Researcher: A tryptophan on one helix stands out at this site on a glutaredoxin domain-containing protein from Verrucomicrobiota. The binder is an antibody Fv, with its heavy chain (HC) and light chain (LC) each numbered sequentially.

The target is: MHGLNRKIGDSPTTFIVALLHPFSLTSIVMNTPILYIKSGCPWCTEALSFFSANNVRLETREVRSNKAFMEQMVKHSNQTKTPTFVHGQFVVADFDIGEFKAALNQAPAVKAELGL

The starting design is: VH: EVQLVESGAEVKKPGASVKVSCKASGYTFTSYYIHWVRQAPGQRLEWMGWIDAKKGDTKYSQKFQDRVTITRDTSASTAYMELSSLRSEDTAIYYCARPKKSSDDDDDDDFSGKMSYWGQGTLVTVSS VL: QSALTQPASVSGSPGQSITISCTGTSSDIGGYNYVSWFQQHPGKAPKLMLYDVSNRYSGVSSRFSGSKSGNTASLTISGLQAEDEADYYCSSGTSDYTVVFGGGTKLTVL

Co-folded model of the target and the binder:
């Protein structure tokens, strides 16, 4: 039963409550986090590299080319600056990776959910 | 992580000078300005000046411009603030601070004082 | 350069909202969007709360908001909590590429 460990088990931070499990905690699934970016933004490139290196699955939305994505980002963050990370109520705007990690440390449930 | 670590507390006599250091780590030192801000006991924050760590350019508050010198050593990732002709009213905590990351907009506002990282502060006491 | 003008103190009860004003000139608050707000608890370095008038710094609660009109910037704290009791400073960049702080406001939560 190979796929068994895909959600349980030995992976370091795989589960919120290691805690956790099964159902009720996972029922809060999983809206995929969104990263709002601008093409050419070096902090956006750095953020994408960080999330990729840490296996954080997310949806990328480029805001210069898509007015609706810009409007969404402004609704979440009240600003036009990128990168902006959104996952449920957790929003980190205009960040570098140090700022993102500091914000995440104040949201332990989100940190666990991202596997960070 | 970004850290600014300042040199230890100092006790000085009137007329002397003090030089406080600020060692930066956790980021590319030459990519950001360093600001210096002081706070006398029970008093407000006072901006003293900034240095562009890359170019070495400085800007000083008019109040301090005749007595303050801000420098840096890029190979040591360290900024310095020297205040000369000390008086008892210069007794204060001296902070170094770095602005938040630059905007992804085209406007340059690195001088503008949105200081997101602060040193622990250096107490300088001036007494006879 | 003159300090930006803040009230010396403001008070409110838990759960209420308060506003702290910060008044400058056309050479700073009025002419540019370089307003920052800092919270300082006793014995600690200042903490950046808002920048560029209204942008919340990373990890700052949405109970904190900022605005400006003319030469006056405002910090509003809603849903006051005991931990909000602190000194609050505004700052602005200036036309001369300098920074000026306000005189500070002591917030008391009663």
């Amino acid at each position: 039963m190979h796929g068994l460990n895909r959600k349980i088990g030995d992976s370091p931070t795989t589960f919120i409550v290691a805690l956790l499990h099964p159902f009720s905690l996972t029922s809060i699934v999983m809206n995929t986090p969104i990263l709002y970016i601008k093409s050419g933004c070096p902090w956006c490139t750095e953020a994408l590299s960080f999330f990729s290196a840490n296996n954080v699955r997310l949806e990328t939305r480029e805001v210069r080319s898509n007015k609706a994505f810009m409007e969404q980002m402004v609704k979440h963050s009240n600003q036009t600056k990128t990168p902006t990370f959104v996952h449920g109520q957790f929003v980190v705007a205009d960040f570098d990776i140090g700022e993102f990690k500091a914000a995440l440390n104040q949201a332990p449930a989100v940190k666990a959910e991202l596997g960070l | 992580e970004v850290q600014l670590v300042e040199s230890g507390a100092e006790v000085k006599k009137p007329g002397a000078s003090v030089k406080v250091s600020c060692k930066a780590s956790g980021y590319t030192f030459t990519s950001y300005y360093i600001h210096w801000v002081r706070q006398a006991p029970g008093q407000r924050l006072e901006w003293m000046g900034w240095i562009d760590a890359k170019k070495g350019d400085t800007k000083y508050s008019q109040k301090f411009q005749d007595r303050v010198t801000i420098t840096r050593d890029t190979s040591a990732s360290t900024a310095y603030m020297e205040l000369s002709s000390l008086r008892s009213e210069d007794t204060a905590i001296y902070y170094c601070a770095r602005p938040k990351k630059s905007s992804d907009d085209d406007d340059d506002d690195d001088f503008s004082g949105k200081m997101s990282y602060w040193g622990q502060g250096t107490l300088v006491t001036v007494s006879s | 350069q003159s300090a930006l003008t803040q009230p010396a103190s403001v008070s409110g009860s838990p759960g209420q909202s308060i506003t702290i004003s910060c008044t400058g000139t056309s050479s700073d608050i009025g002419g540019y969007n370089y307003v920052s707000w800092f919270q300082q608890h006793p014995g600690k370095a200042p903490k950046l709360m808002l920048y560029d008038v209204s942008n919340r710094y990373s990890g700052v609660s949405s109970r904190f908001s900022g605005s400006k009109s003319g030469n006056t910037a405002s910090l509003t704290i809603s849903g006051l909590q005991a931990e909000d009791e602190a000194d609050y400073y505004c700052s602005s960049g200036t036309s001369d590429y300098t920074v000026v702080f306000g005189g500070g406001t002591k917030l008391t939560v009663l």

How do they meet?

Modeller: All structures and binding changes here are computed, not measured. In CDR-H3, HC Lys101 lies against that tryptophan, target Trp43. HC Lys100 and Lys101 form salt bridges with target Asp94, while HC Asp104 and Asp105 pair with target Lys38. The LC hydrogen-bonds to target Gln79, Asp94 and Glu99.

Researcher: What does HC D110Y do in the first trial?

Modeller: It is predicted to diminish binding. HC Asp110, which ends a run of aspartates in CDR-H3, has no steady target contact, and the tyrosine variant has no reliable pose. The contacts don't explain the loss. The starting design stays.

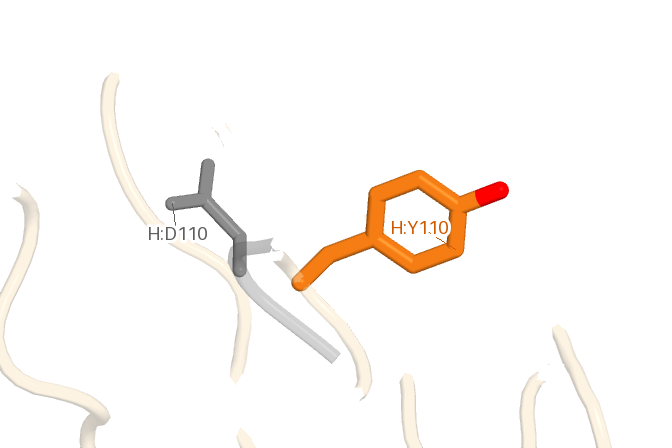
HC D110Y, with the old side chain gray and the new one orange; target residues, blue in the close-ups, are too distant to appear here. Dashes in these pictures mark polar contacts in a single prediction; a bond that most other predictions lack is treated as absent in the text.

Researcher: And HC Y32R in CDR-H1, together with HC A53V in CDR-H2?

Modeller: The modelled interaction gets stronger, making this the best design so far. HC residue 32 only grazes target Trp43 before and after, and residue 53 has no steady contact either way. Elsewhere, HC Lys101 gains a hydrogen bond to the backbone of target Thr82, and HC Asp105 a salt bridge with target Arg64. HC Ser103 and LC Ser58 lose their packing against target Lys81 and Glu99, respectively. The benefit may be indirect, and neither substitution can be credited alone.

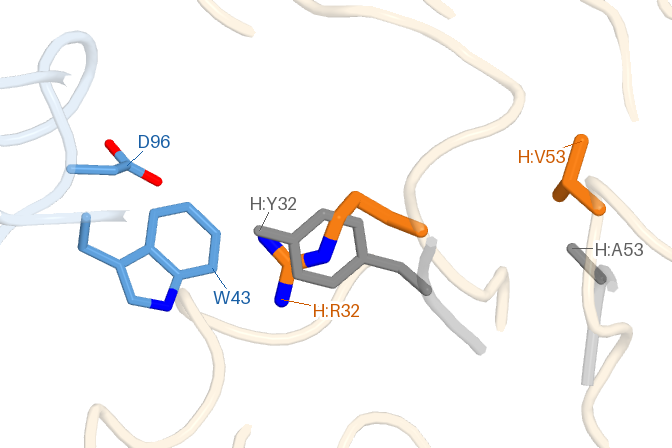
HC Y32R and A53V, with target Trp43 and Asp96.

Researcher: With both carried forward, what about HC K101A?

Modeller: Predicted binding falls sharply. The lysine rests against target Trp43, Asp94, Phe95 and Asp96, while bonding to the Thr82 backbone and pairing with Asp94. Alanine has neither the reach nor the charge, which probably explains why no dependable pose emerges.

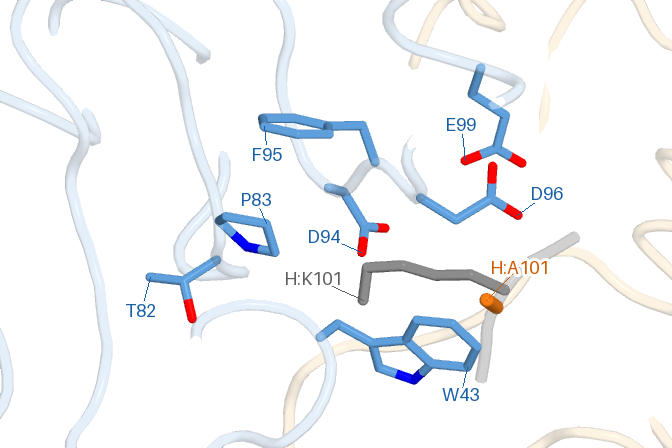
HC K101A, with target residues including Trp43, Thr82 and Asp94.

Researcher: HC R98N, at the base of CDR-H3?

Modeller: The modelled interaction gets much weaker. The arginine forms a salt bridge with target Asp96, which a short, neutral asparagine cannot do. The variant's placement is uncertain.

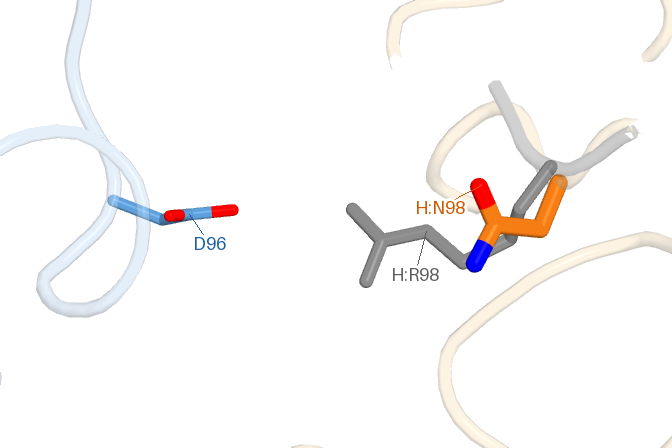
HC R98N overlaid on the earlier pose, with target Asp96.

Researcher: What if HC K100I and HC Y117A come together in that loop?

Modeller: The pair is predicted to diminish binding greatly, leaving no convincing pose. HC Lys100 bridges target Asp94 and Glu99 and hydrogen-bonds to the Asp94 backbone, whereas HC Tyr117 just brushes target Asp96, Gly98 and Glu99. Losing the charge is the likelier cause, but this trial cannot separate the two.

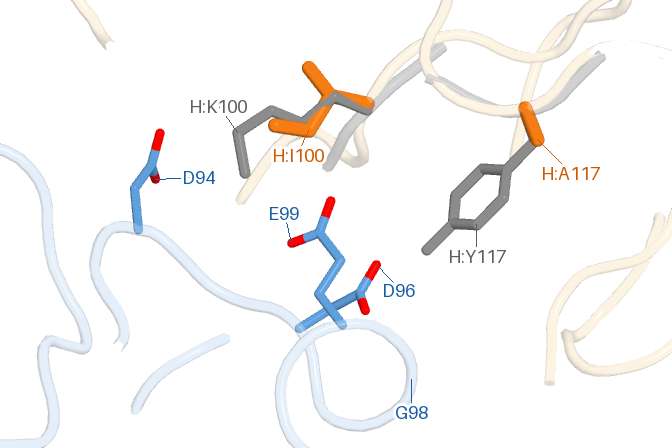
HC K100I and Y117A overlaid on the earlier pose, with target Asp94, Asp96, Gly98 and Glu99.

Researcher: How does LC Y51H fare in the framework?

Modeller: The modelled interaction weakens markedly. The tyrosine hydrogen-bonds to target Gln79 and Asp94 and leans on the latter. Histidine can form hydrogen bonds too, but may be too short to reach these partners. Its pose is unresolved.

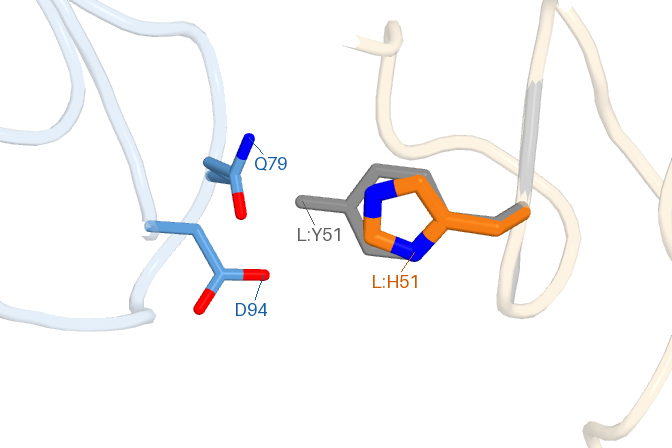
LC Y51H overlaid on the earlier pose, with target Gln79 and Asp94.

Researcher: Back in CDR-H3, what about HC S102D?

Modeller: This is predicted to diminish binding. The serine hydrogen-bonds to target Trp43 through both backbone and side chain, while aspartate merely rests against it. HC Tyr117 gains a hydrogen bond to target Asp96, apparently too little to compensate.

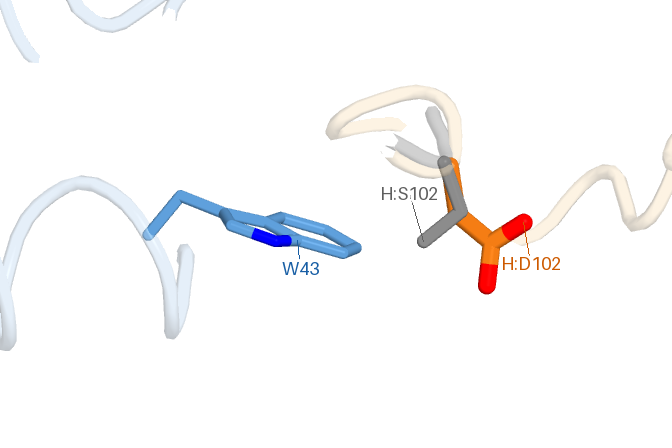
HC S102D, with target Trp43.

Researcher: And HC S102Y?

Modeller: Here the modelled interaction gets far weaker, with no trustworthy pose. Tyrosine has a hydroxyl too, but at the far end of a bulky ring. Taken with the aspartate result, this suggests that serine's small size suits close hydrogen bonding to target Trp43.

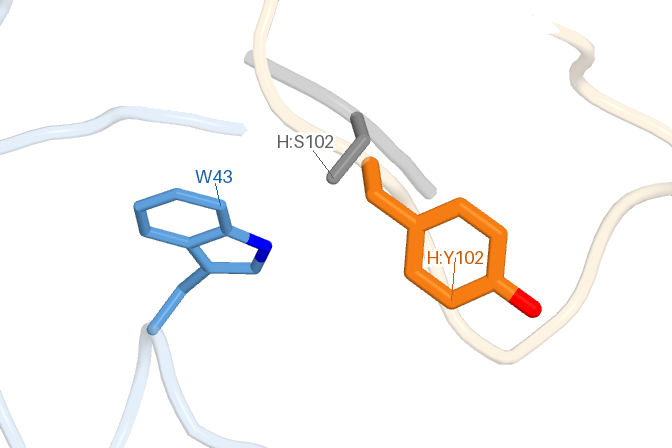
HC S102Y, with target Trp43.

Researcher: What does HC K101T give?

Modeller: A large drop in predicted binding. Threonine is polar, but short and uncharged, so it probably cannot both lie along target Trp43 and Phe95 and replace the salt bridge with Asp94. The complex has no settled arrangement.

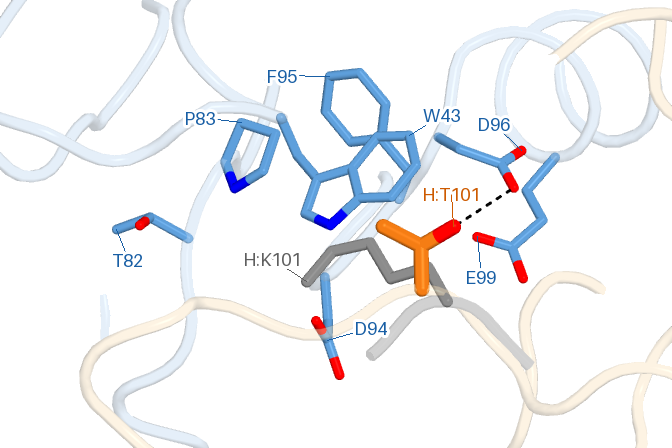
HC K101T, with target residues including Trp43, Asp94 and Phe95.

Researcher: How about HC R98L?

Modeller: Leucine is predicted to diminish binding severely, and the pose becomes doubtful. Like asparagine, it cannot form the salt bridge with target Asp96. With polar and hydrophobic replacements both faring poorly, arginine's charge and reach seem to matter, though it may also support the loop's shape.

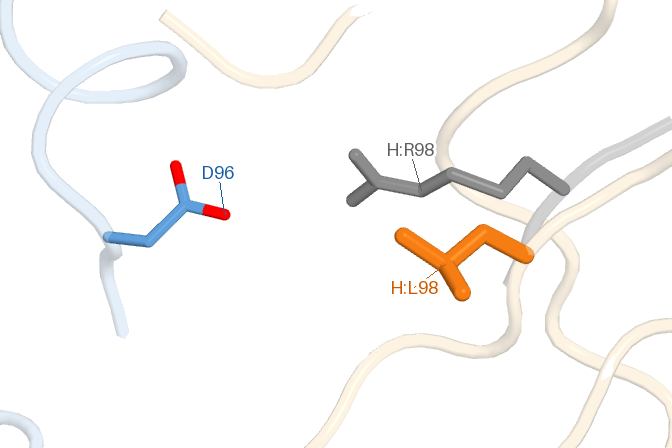
HC R98L, with target Asp96.

Researcher: And LC N55K, in CDR-L2?

Modeller: The modelled interaction gets much weaker. The asparagine sits against target Gln79 and hydrogen-bonds to it. A longer, positive side chain may fit badly there or repel nearby target Lys81, though the variant has no firm pose to confirm this.

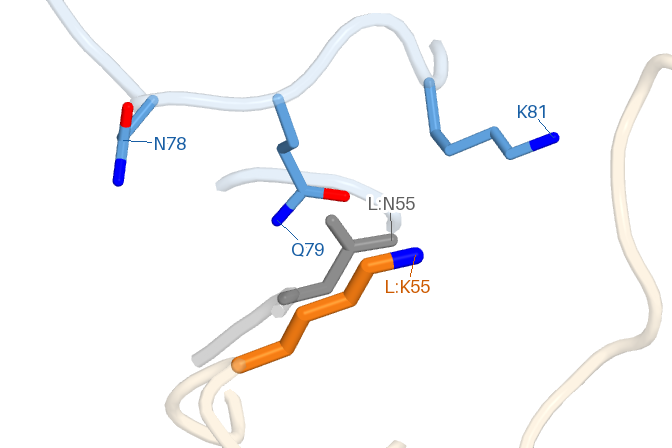
LC N55K, with target Asn78, Gln79 and Lys81.

Researcher: What happens with LC Y97K, in CDR-L3?

Modeller: It is predicted to boost binding, and it joins HC Y32R and A53V in the best design so far. Neither tyrosine nor lysine holds a steady target contact here, so the contacts leave the gain unexplained.

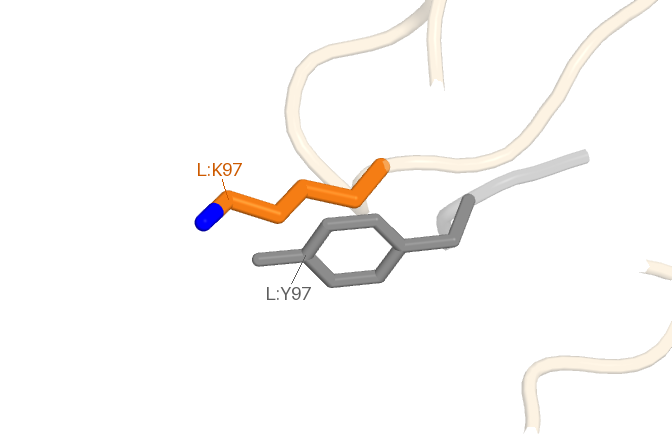
LC Y97K, with no target residue near enough to draw.

Researcher: On that background, what about LC Y51F?

Modeller: Predicted binding diminishes steeply, and no reliable pose remains. Phenylalanine keeps the ring but lacks the hydroxyl for hydrogen bonding to target Gln79 and Asp94. Together with the histidine result, this points to a need for a polar group at tyrosine's reach.

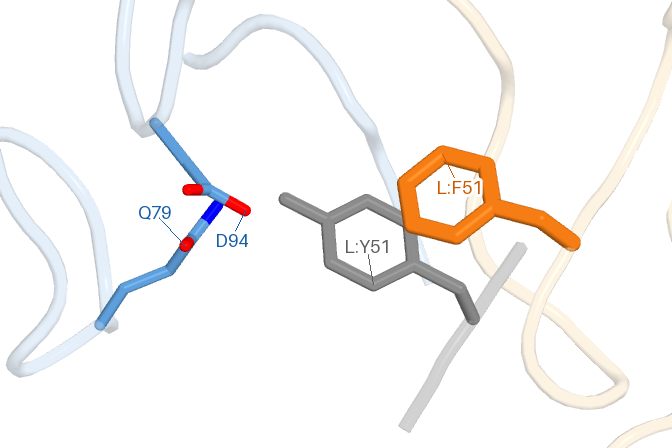
LC Y51F, with target Gln79 and Asp94.

Researcher: And LC Y57S, in CDR-L2?

Modeller: The modelled interaction gets weaker. The tyrosine lies against target Glu99, while serine makes no lasting contact. HC Lys100 also trades its salt bridge with target Asp94 for simple packing, so the ring may help hold this part of the interface in position.

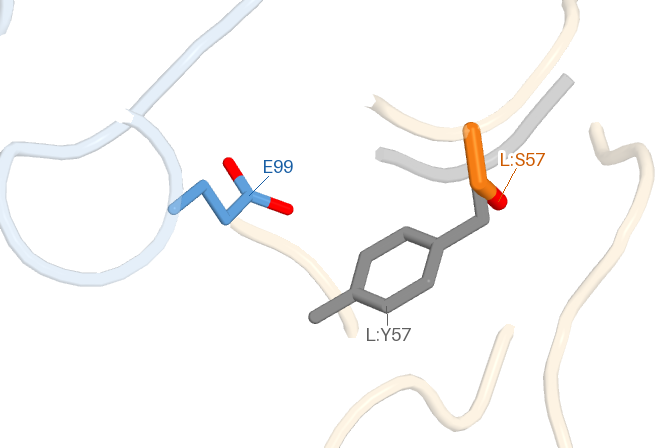
LC Y57S, with target Glu99.

Researcher: What does HC K101V do?

Modeller: Valine is predicted to diminish binding drastically, without a credible pose. It is hydrophobic, but offers little reach toward target Trp43 and Phe95, and nothing to replace the Thr82 hydrogen bond or Asp94 salt bridge. Alanine, threonine and valine all sacrifice both length and charge, so the two effects can't be told apart.

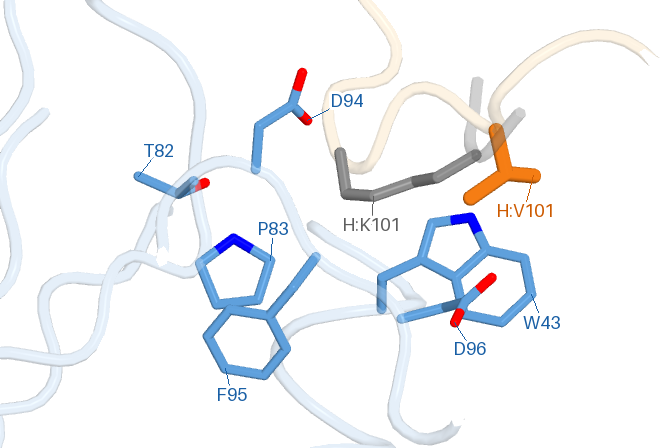
HC K101V, with target residues including Trp43, Thr82, Asp94 and Phe95.

Researcher: What about HC D110Y on the best design so far?

Modeller: This time the modelled interaction gets stronger, and the substitution is kept. The aspartate has no steady contact, and the tyrosine only skims target Trp43. However, HC Arg32 gains a salt bridge with target Asp96, and LC Tyr57 a hydrogen bond to target Glu99. The first trial's design lacks that arginine, which may help explain the reversal, although HC Val53 and LC Lys97 also distinguish the two backgrounds.

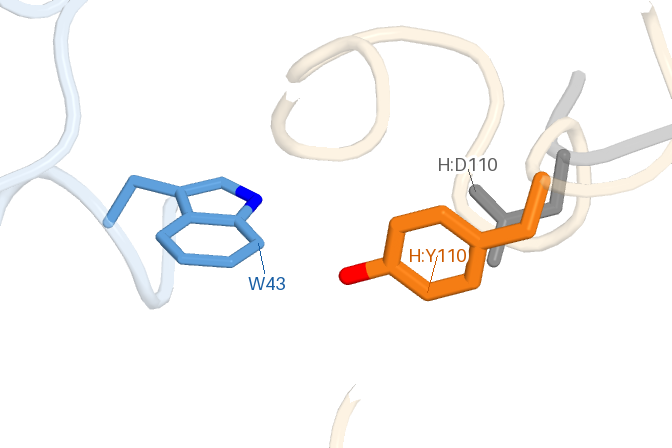
HC D110Y, with target Trp43.

Researcher: Which design is best overall?

Modeller: The one combining HC Y32R, A53V and D110Y with LC Y97K. Its predicted binding is far stronger than the start's, and its interface is modelled with confidence.

Its sequence is: VH: EVQLVESGAEVKKPGASVKVSCKASGYTFTSRYIHWVRQAPGQRLEWMGWIDVKKGDTKYSQKFQDRVTITRDTSASTAYMELSSLRSEDTAIYYCARPKKSSDDDDDDYFSGKMSYWGQGTLVTVSS VL: QSALTQPASVSGSPGQSITISCTGTSSDIGGYNYVSWFQQHPGKAPKLMLYDVSNRYSGVSSRFSGSKSGNTASLTISGLQAEDEADYYCSSGTSDKTVVFGGGTKLTVL

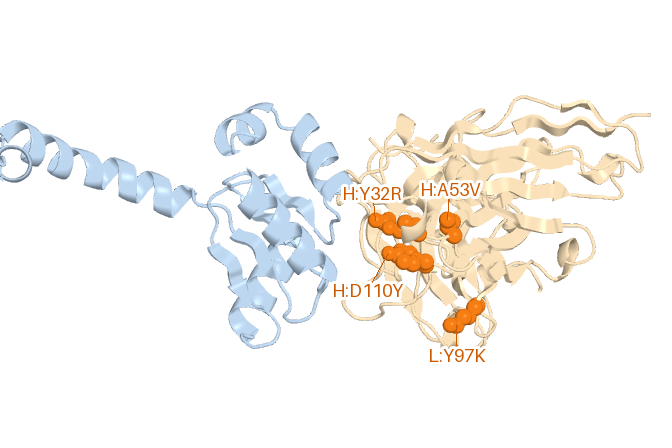
The final complex, with the target pale blue, the binder pale orange and the substituted side chains as orange spheres.

Researcher: So what does this target want from a binder?

Modeller: The predictions favor long, positive side chains facing the target's acidic Asp94, Asp96 and Glu99. HC Lys101 is central, combining a salt bridge with packing against target Trp43 and Phe95, and HC Lys100 and Arg32 add further charge pairs. HC Arg98 is also favored, although its bridge to target Asp96 is not among the final design's contacts. HC Asp104 and Asp105 complement the target's basic patch of Lys38, Arg64 and Lys81, though no trial varies them.

Around these charges, the predictions favor a small serine at HC 102 for target Trp43, a tyrosine hydroxyl at LC 51 for target Gln79 and Asp94, asparagine at LC 55 beside target Gln79, and tyrosine at LC 57 against target Glu99. They disfavor short, neutral residues at HC 98 and 101, bulk or negative charge at HC 102, lysine at LC 55, and losing either of those LC tyrosines. The predicted gains come from positions with little direct contact at the outset, where a substitution's value can depend on the rest of the design.